# Side-chain edits in an antibody Fv against a UbiC-associated domain protein

The target is a UbiC transcription regulator-associated domain-containing protein from Devosiaceae.

Target sequence: MAADSEGWGMGLQFEVVDLRTDLICASEMVEGAASPEEAARRVLGIDVFRSGKRQDLVARVYWQRRGEPKNMVRLYSRPYFQ

Starting heavy chain (HC) and light chain (LC), each numbered sequentially: VH: QVQLQESGPGLVKPSETLSLTCTVSGFSMRPFDLHWVRQAPGKGLEWLGVINNEGGTTYNTPFTSRLTISVDTSKNQFSLKLSSVTAADTAVYYCAREDLSYIAHWGQGTLVTVSS VL: EIVLTQSPDFQSVTPKEKVTITCRASQSVRQRFHWYQQKPDQSPKLLIKHASTLLSGIPSRFSGSGSGTDFTLTINSLEAEDAATYYCQQDYDDPFTFGQGTKLEIK

This is the structural model for those sequences.
């Protein structure tokens, strides 16, 4: 018997959509990352943050556990301070 | 099969609250940002605001005191309430879904007339 | 707020001619810029995203160019079905804004 949902958390596949390019929004699949931020860092090659201004939006990262709705987070190149 | 459909009263009295619901089908709302846009008869498009997938809202400046956008994920619906309406709020109201930093999916639009 | 100014407001055009519509932003929006077509009594239809990327199913006679503050929509050989109002739109910063619209009619 294969492990159920909790055993699959470490094997999540992240779809990273790079929003920095002026011409193309590309997506890349990342396996084995511990978080969407880590997946984005691997694809973009820069540090990313969970909050920021719209003009600093650099990626959207998607993932979906079996039987659950698809998730999305926005990642920014600079943190937001009010 | 992505569909958005606006519903609500077509006639609203001045000073009352305009209330609309957008029902979505063919997709889960969770990974998307959801927008309201309006168009007064014979005029251009005016962005009203957005509710993001985490529940945060941003409203166009003239509407910050009168506009509320909310979501009910269990019903596949999100809503607009615009208080203290005047004849200037007469418009076709559209709901729309933002994909990867662009808006390609729009409802049919519903005309709301503000009149006594 | 970023203001988008389109030119011209109105143009009457003969079929098969080239049409150019411009949009100028009051400050740079980089490539966070889109073009919509709207026919009477219809919802807006996205033609071009991110300044120059044509949406699937949009005829190749449509093209977009520009970056920063100056953007152009081109229809290389106008067809009768292209009679519509065209809007530019930016989502670089909040609030999202649209241009005032350009109405194209068939001569």
């Amino acid at each position: 018997m294969a492990a159920d949902s909790e055993g699959w958390g470490m094997g999540l596949q992240f779809e990273v959509v790079d929003l920095r390019t002026d011409l193309i929004c590309a997506s890349e699949m990342v396996e084995g990352a511990a978080s969407p931020e880590e997946a984005a860092r691997r694809v973009l090659g820069i540090d990313v943050f969970r909050s920021g201004k719209r003009q600093d939006l650099v990626a959207r990262v998607y993932w979906q556990r079996r039987g659950e709705p698809k998730n999305m987070v926005r990642l920014y190149s600079r943190p937001y301070f009010q | 099969q992505v569909q958005l459909q606006e519903s609500g009263p077509g006639l609203v009295k001045p000073s009352e609250t305009l209330s609309l619901t957008c029902t979505v089908s063919g997709f889960s709302m969770r990974p998307f940002d959801l927008h309201w846009v309006r168009q007064a008869p014979g005029k251009g498009l005016e962005w009203l605001g957005v509710i993001n997938n985490e529940g945060g809202t941003t409203y166009n400046t003239p509407f910050t005191s009168r506009l509320t956008i909310s979501v009910d994920t269990s019903k596949n619906q999100f809503s607009l309430k615009l208080s203290s309406v005047t004849a200037a709020d007469t418009a076709v109201y559209y709901c729309a879904r933002e994909d990867l930093s662009y808006i390609a999916h729009w409802g049919q639009g519903t005309l709301v007339t503000v009149s006594s | 707020e970023i203001v988008l100014t389109q030119s011209p407001d109105f143009q009457s055009v003969t079929p098969k001619e080239k049409v150019t519509i411009t949009c100028r932003a009051s400050q740079s929006v980089r490539q966070r810029f889109h073009w919509y077509q709207q026919k009477p009594d219809q919802s807006p239809k996205l033609l071009i995203k991110h300044a120059s990327t044509l949406l699937s199913g949009i005829p190749s006679r449509f093209s977009g160019s520009g970056s920063g503050t100056d953007f152009t929509l081109t229809i290389n050989s106008l067809e009768a079905e292209d009679a519509a109002t065209y809007y530019c739109q930016q989502d670089y910063d909040d609030p999202f804004t649209f241009g005032q619209g350009t109405k194209l009619e068939i001569k």

All structures and binding effects here are computed predictions, not measurements.

## Trial 1: HC Asn53 to Tyr and HC Ser101 to Tyr

In the starting design, the first template, HC Asn53 hydrogen-bonds to target Arg74 and the Met72 backbone, while HC Ser101 grazes target Arg54 and Arg60. Relative to the template, the pair makes a far poorer predicted binder. Neither tyrosine can be placed reliably, so crowding is plausible but cannot be traced to either site.

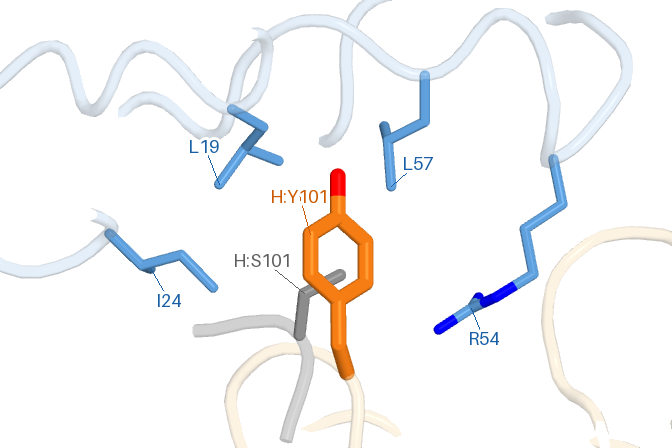
HC Ser101 to Tyr, with the old side chain gray, the new one orange, and target Leu19, Ile24, Arg54 and Leu57 blue. Throughout, dashed lines are the polar contacts of just the one model drawn; the text counts only contacts that most of the models share.

## Trial 2: HC Glu54 to Asp

HC Glu54, in CDR-H2, forms a salt bridge with target Arg74. The variant's affinity is estimated to be higher, and it becomes the template. Aspartate keeps the bridge with one less methylene, so it may give up less flexibility on binding.

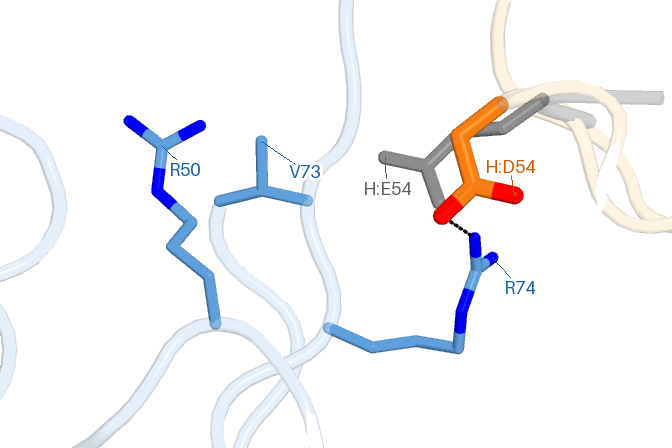
HC Glu54 to Asp, with target Arg50, Val73 and Arg74.

## Trial 3: HC Asn53 to Asp

This edit replaces the amide that bonds to target Arg74 and the Met72 backbone with a similarly sized carboxylate. It is predicted to hurt binding badly. No dependable pose emerges, but aspartate cannot donate a hydrogen bond, which the backbone contact probably requires.

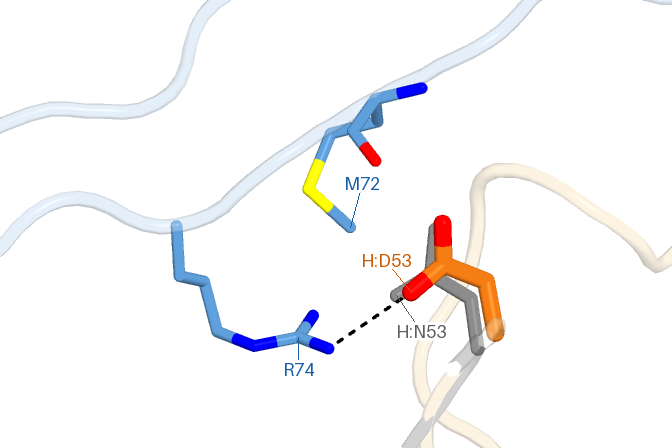
HC Asn53 to Asp, with target Met72 and Arg74.

## Trial 4: HC Pro31 to Tyr

HC Pro31, in CDR-H1, rests against target Tyr62 and Lys70. Tyrosine here greatly weakens modelled binding. Its placement is uncertain; proline's compact ring and constrained backbone may be what fit the loop to this patch.

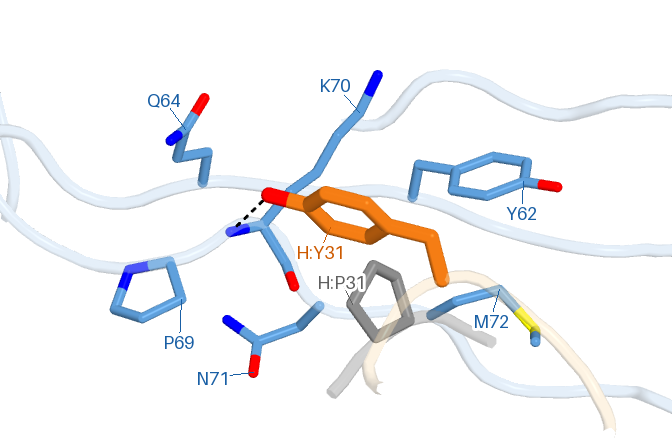
HC Pro31 to Tyr, with target residues including Tyr62, Lys70 and Asn71.

## Trial 5: HC Ser28 to Lys and LC Asp94 to Ser

HC Ser28 brushes target Pro69, and LC Asp94 lies against target Arg54. Together the edits are expected to make a much poorer binder than the template. The new contacts are unresolved. Both edits make the binder more positive, which may suit this arginine-rich site poorly, but neither is tested alone.

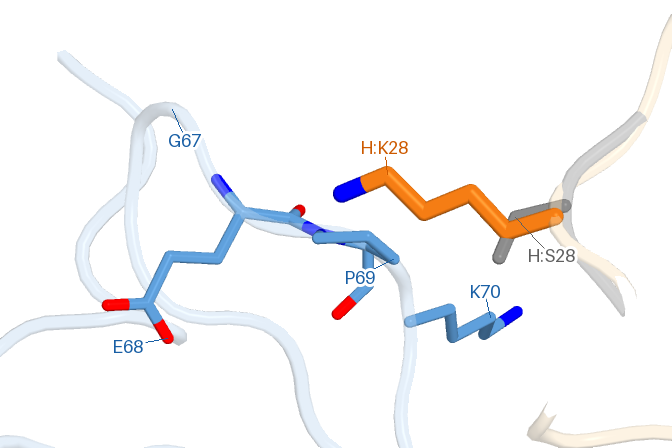
HC Ser28 to Lys, overlaid on the template's pose, with target Gly67, Glu68, Pro69 and Lys70.

## Trial 6: HC Asn52 to Phe

HC Asn52, in CDR-H2, sits against target Arg74. Estimated affinity rises above the template's, and the edit is carried forward. Phenylalanine meets the same arginine, and LC Arg32 regains a hydrogen bond to the target's Leu19 backbone. The ring likely offers arginine a broader surface, perhaps with cation–π attraction.

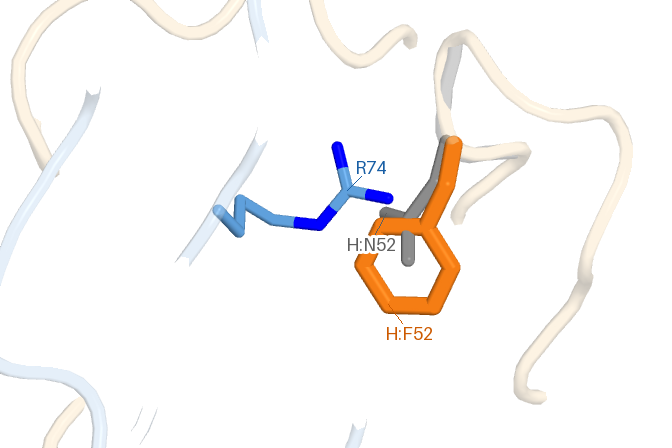
HC Asn52 to Phe, with target Arg74.

## Trial 7: HC Phe32 to Ile and LC Arg32 to Phe

HC Phe32 makes only glancing contact with target Met72, while LC Arg32 hydrogen-bonds to the target backbone at Leu19 and Leu57. The pair severely hurts computed binding. No reliable geometry results. Phenylalanine cannot replace arginine's hydrogen bonds, though losing the ring in CDR-H1 could also matter.

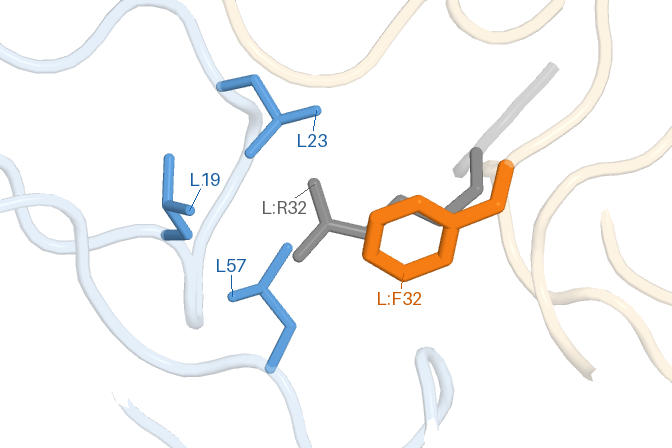
LC Arg32 to Phe, with target Leu19, Leu23 and Leu57.

## Trial 8: HC Pro31 to Lys

A flexible, positive side chain replaces the proline that touches target Tyr62 and Lys70. The edit weakens predicted binding. Lysine keeps the contact with target Lys70 but not Tyr62. HC Arg30 stops packing against target Asn71, although HC Asn53 gains packing against target Met72. As with tyrosine, the loop probably loses a fit that proline provides.

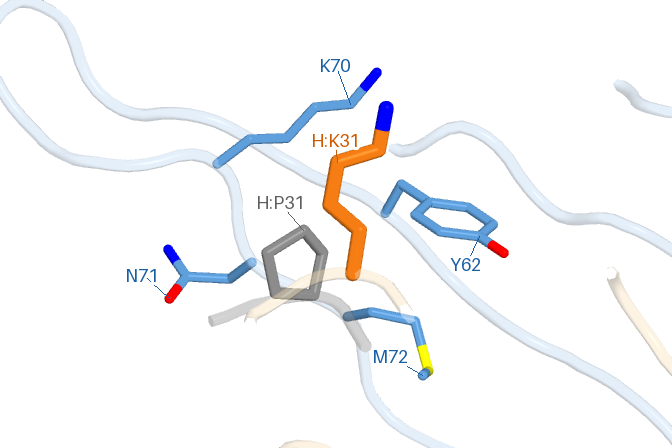
HC Pro31 to Lys, with target Tyr62, Lys70, Asn71 and Met72.

## Trial 9: HC Asn53 to Glu

A longer, acidic residue replaces the asparagine bonded to target Arg74 and the Met72 backbone. Relative to the template, this makes a far poorer modelled binder. Glutamate touches target Met72 but forms neither hydrogen bond. HC Arg30 also loses packing against target Pro69 and Asn71, as does LC Asp91 against target Arg54. This suggests that the asparagine helps position the wider interface.

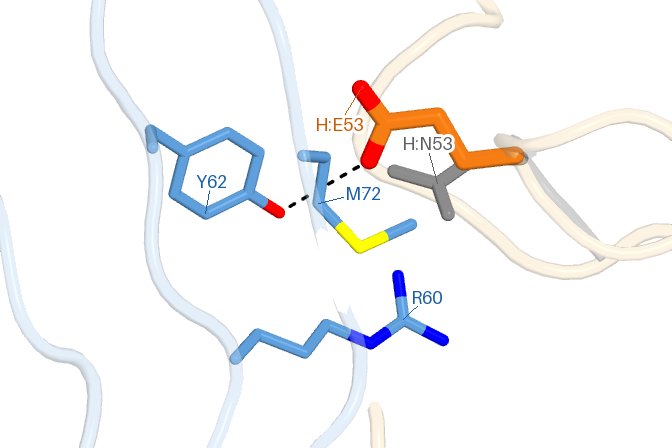
HC Asn53 to Glu, with the old binder overlaid on the new pose, beside target Arg60, Tyr62 and Met72.

## Trial 10: HC Phe32 to Tyr and LC Gln31 to Arg

HC Phe32 skims target Met72, and LC Gln31 has no consistent target contact in the template. Affinity is estimated to be higher, and both edits join the template. Tyrosine still only skims Met72, LC Arg31 packs against target Asp22, and the HC Leu100 backbone gains a hydrogen bond to target Arg60. Attraction between arginine and aspartate may contribute, but no salt bridge appears and the two edits' effects cannot be separated.

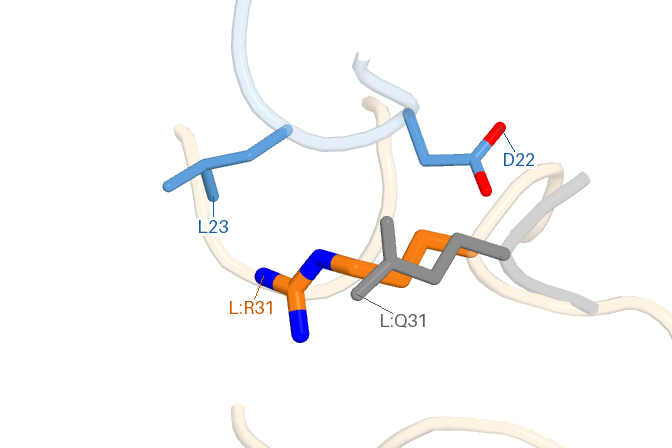
LC Gln31 to Arg, with target Asp22 and Leu23.

## Trial 11: HC Phe52 to Asp and LC Phe96 to Trp

Both rings lie against target arginines, HC Phe52 on Arg74 and LC Phe96 on Arg54. The pair is computed to hurt binding greatly. The variant has no trustworthy pose, and the cost could come from removing one ring, enlarging the other, or both.

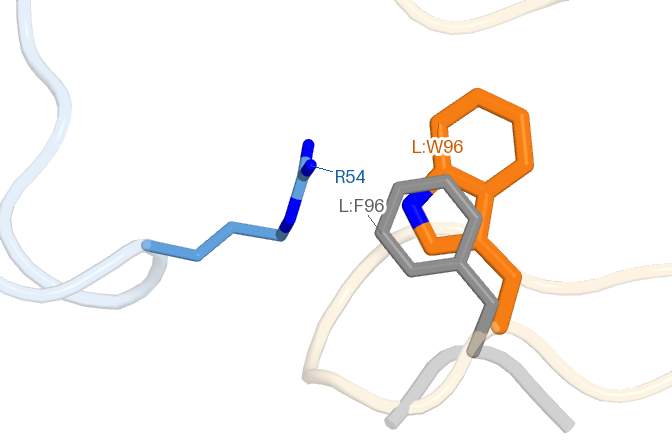
LC Phe96 to Trp, with target Arg54.

## Trial 12: HC Ser101 to Thr and LC Leu55 to Gln

HC Ser101, in CDR-H3, lightly touches target Leu19, Arg54, Leu57 and Arg60, while LC Leu55 makes no lasting target contact. The edits strengthen predicted binding, and both are kept. Threonine and HC Leu100 now pack against target Leu19, while LC Gln55 remains unengaged. LC Arg32 loses its bond to the Leu19 backbone and sits near the like-charged target Arg54. Hydrophobic packing by threonine's extra methyl may outweigh those costs, though an indirect effect of the glutamine is possible.

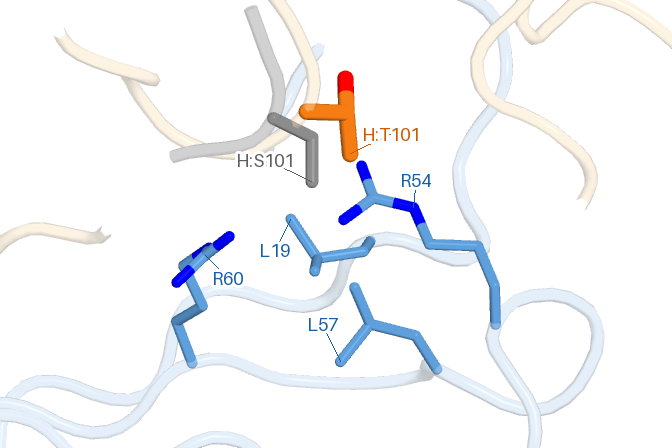
HC Ser101 to Thr, with target Leu19, Arg54, Leu57 and Arg60.

## Trial 13: HC Asp33 to Trp and HC Phe52 to Glu

HC Asp33 forms salt bridges with target Arg60 and Arg74, and HC Phe52 rests on Arg74. The edits are expected to make a much poorer binder than the template. Tryptophan packs against target Arg54 and Arg74, while glutamate finds no stable partner. Both original bridges disappear, along with those from HC Asp54 to target Arg74 and HC Glu98 to target Arg60. New backbone hydrogen bonds and packing at Arg60 apparently cannot replace this charge network.

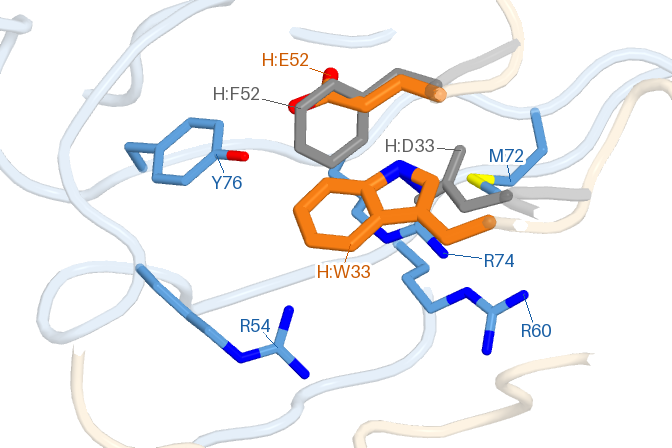
HC Asp33 to Trp and HC Phe52 to Glu, with target residues including Arg54, Arg60 and Arg74.

## Trial 14: HC Asp33 to Lys

This edit reverses the charge that bridges target Arg60 and Arg74. Estimated affinity falls far below the template's. Lysine's position is uncertain, but lost salt bridges and repulsion from both arginines are the likely cause.

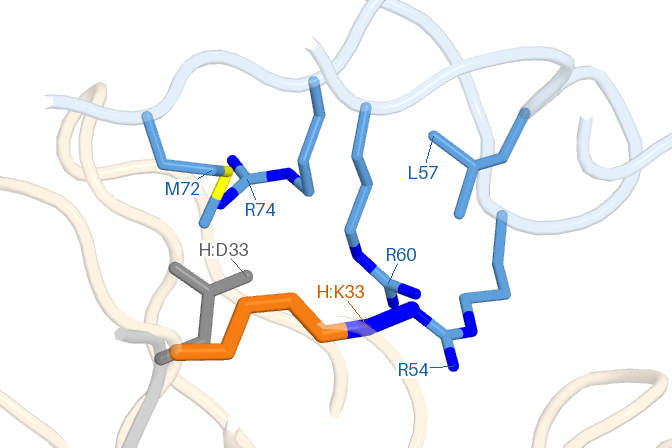
HC Asp33 to Lys, with target residues including Arg54, Arg60 and Arg74.

## Trial 15: HC Asn53 to Trp

In this template, HC Asn53 hydrogen-bonds only to the target's Met72 backbone. Tryptophan weakens modelled binding. It holds no regular target contact, HC Asp54 loses its bridge to target Arg74, and HC Leu100 leaves target Leu19. New contacts from LC Arg30 to the target's Arg20 backbone and LC Asp94 to target Arg54 may soften the loss. Again, the site appears to need a small amide.

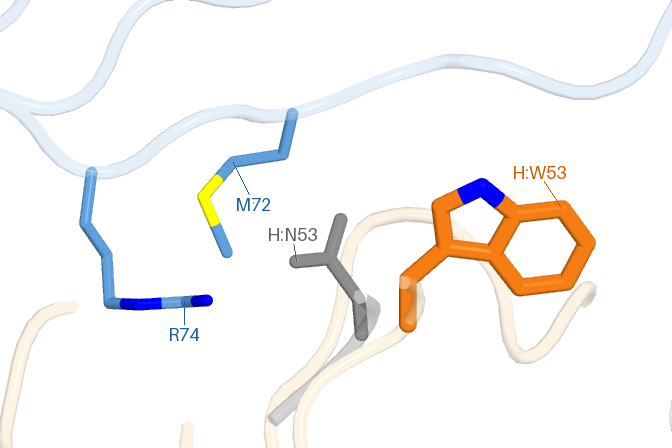
HC Asn53 to Trp, with target Met72 and Arg74.

## The final design and what the target wants

The best design comes from trial 12 and is predicted to bind far better than the start. It carries HC Phe32 to Tyr, Asn52 to Phe, Glu54 to Asp and Ser101 to Thr, plus LC Gln31 to Arg and Leu55 to Gln.

Final sequences: VH: QVQLQESGPGLVKPSETLSLTCTVSGFSMRPYDLHWVRQAPGKGLEWLGVIFNDGGTTYNTPFTSRLTISVDTSKNQFSLKLSSVTAADTAVYYCAREDLTYIAHWGQGTLVTVSS VL: EIVLTQSPDFQSVTPKEKVTITCRASQSVRRRFHWYQQKPDQSPKLLIKHASTLQSGIPSRFSGSGSGTDFTLTINSLEAEDAATYYCQQDYDDPFTFGQGTKLEIK

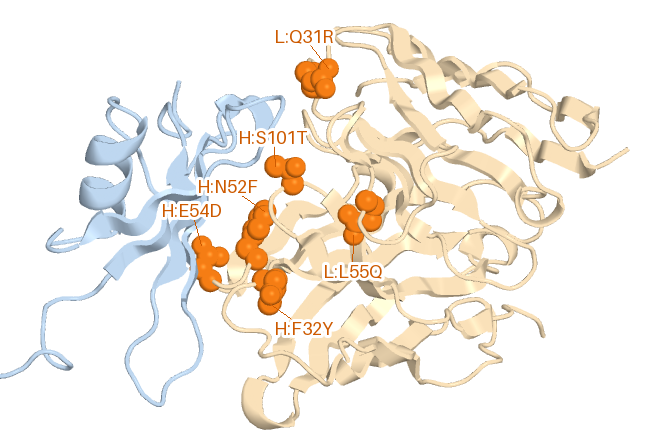
The final complex, with the target pale blue, the binder pale orange and side chains that differ from the start as orange spheres.

The predictions favor surrounding target Arg54, Arg60 and Arg74 with acids and aromatic rings. HC Asp33, Asp54 and Glu98 and LC Asp91 supply the salt bridges, while HC Phe52 and LC Phe96 supply the rings.

They also favor the amide of HC Asn53 at the target's Met72 backbone, compact HC Pro31 against target Tyr62, and nonpolar surface from HC Leu100 and Thr101 at target Leu19. Around these, HC Arg30 meets target Asn71, LC Arg31 meets target Asp22, and LC Tyr92 meets target Gln55. Support for HC Thr101 and LC Arg31 comes only from paired edits.

The predictions argue against replacing HC Pro31 or Asn53, or putting a positive charge at HC position 33. Acids need the right placement too: despite the nearby arginine, both are strongly disfavored at HC position 53.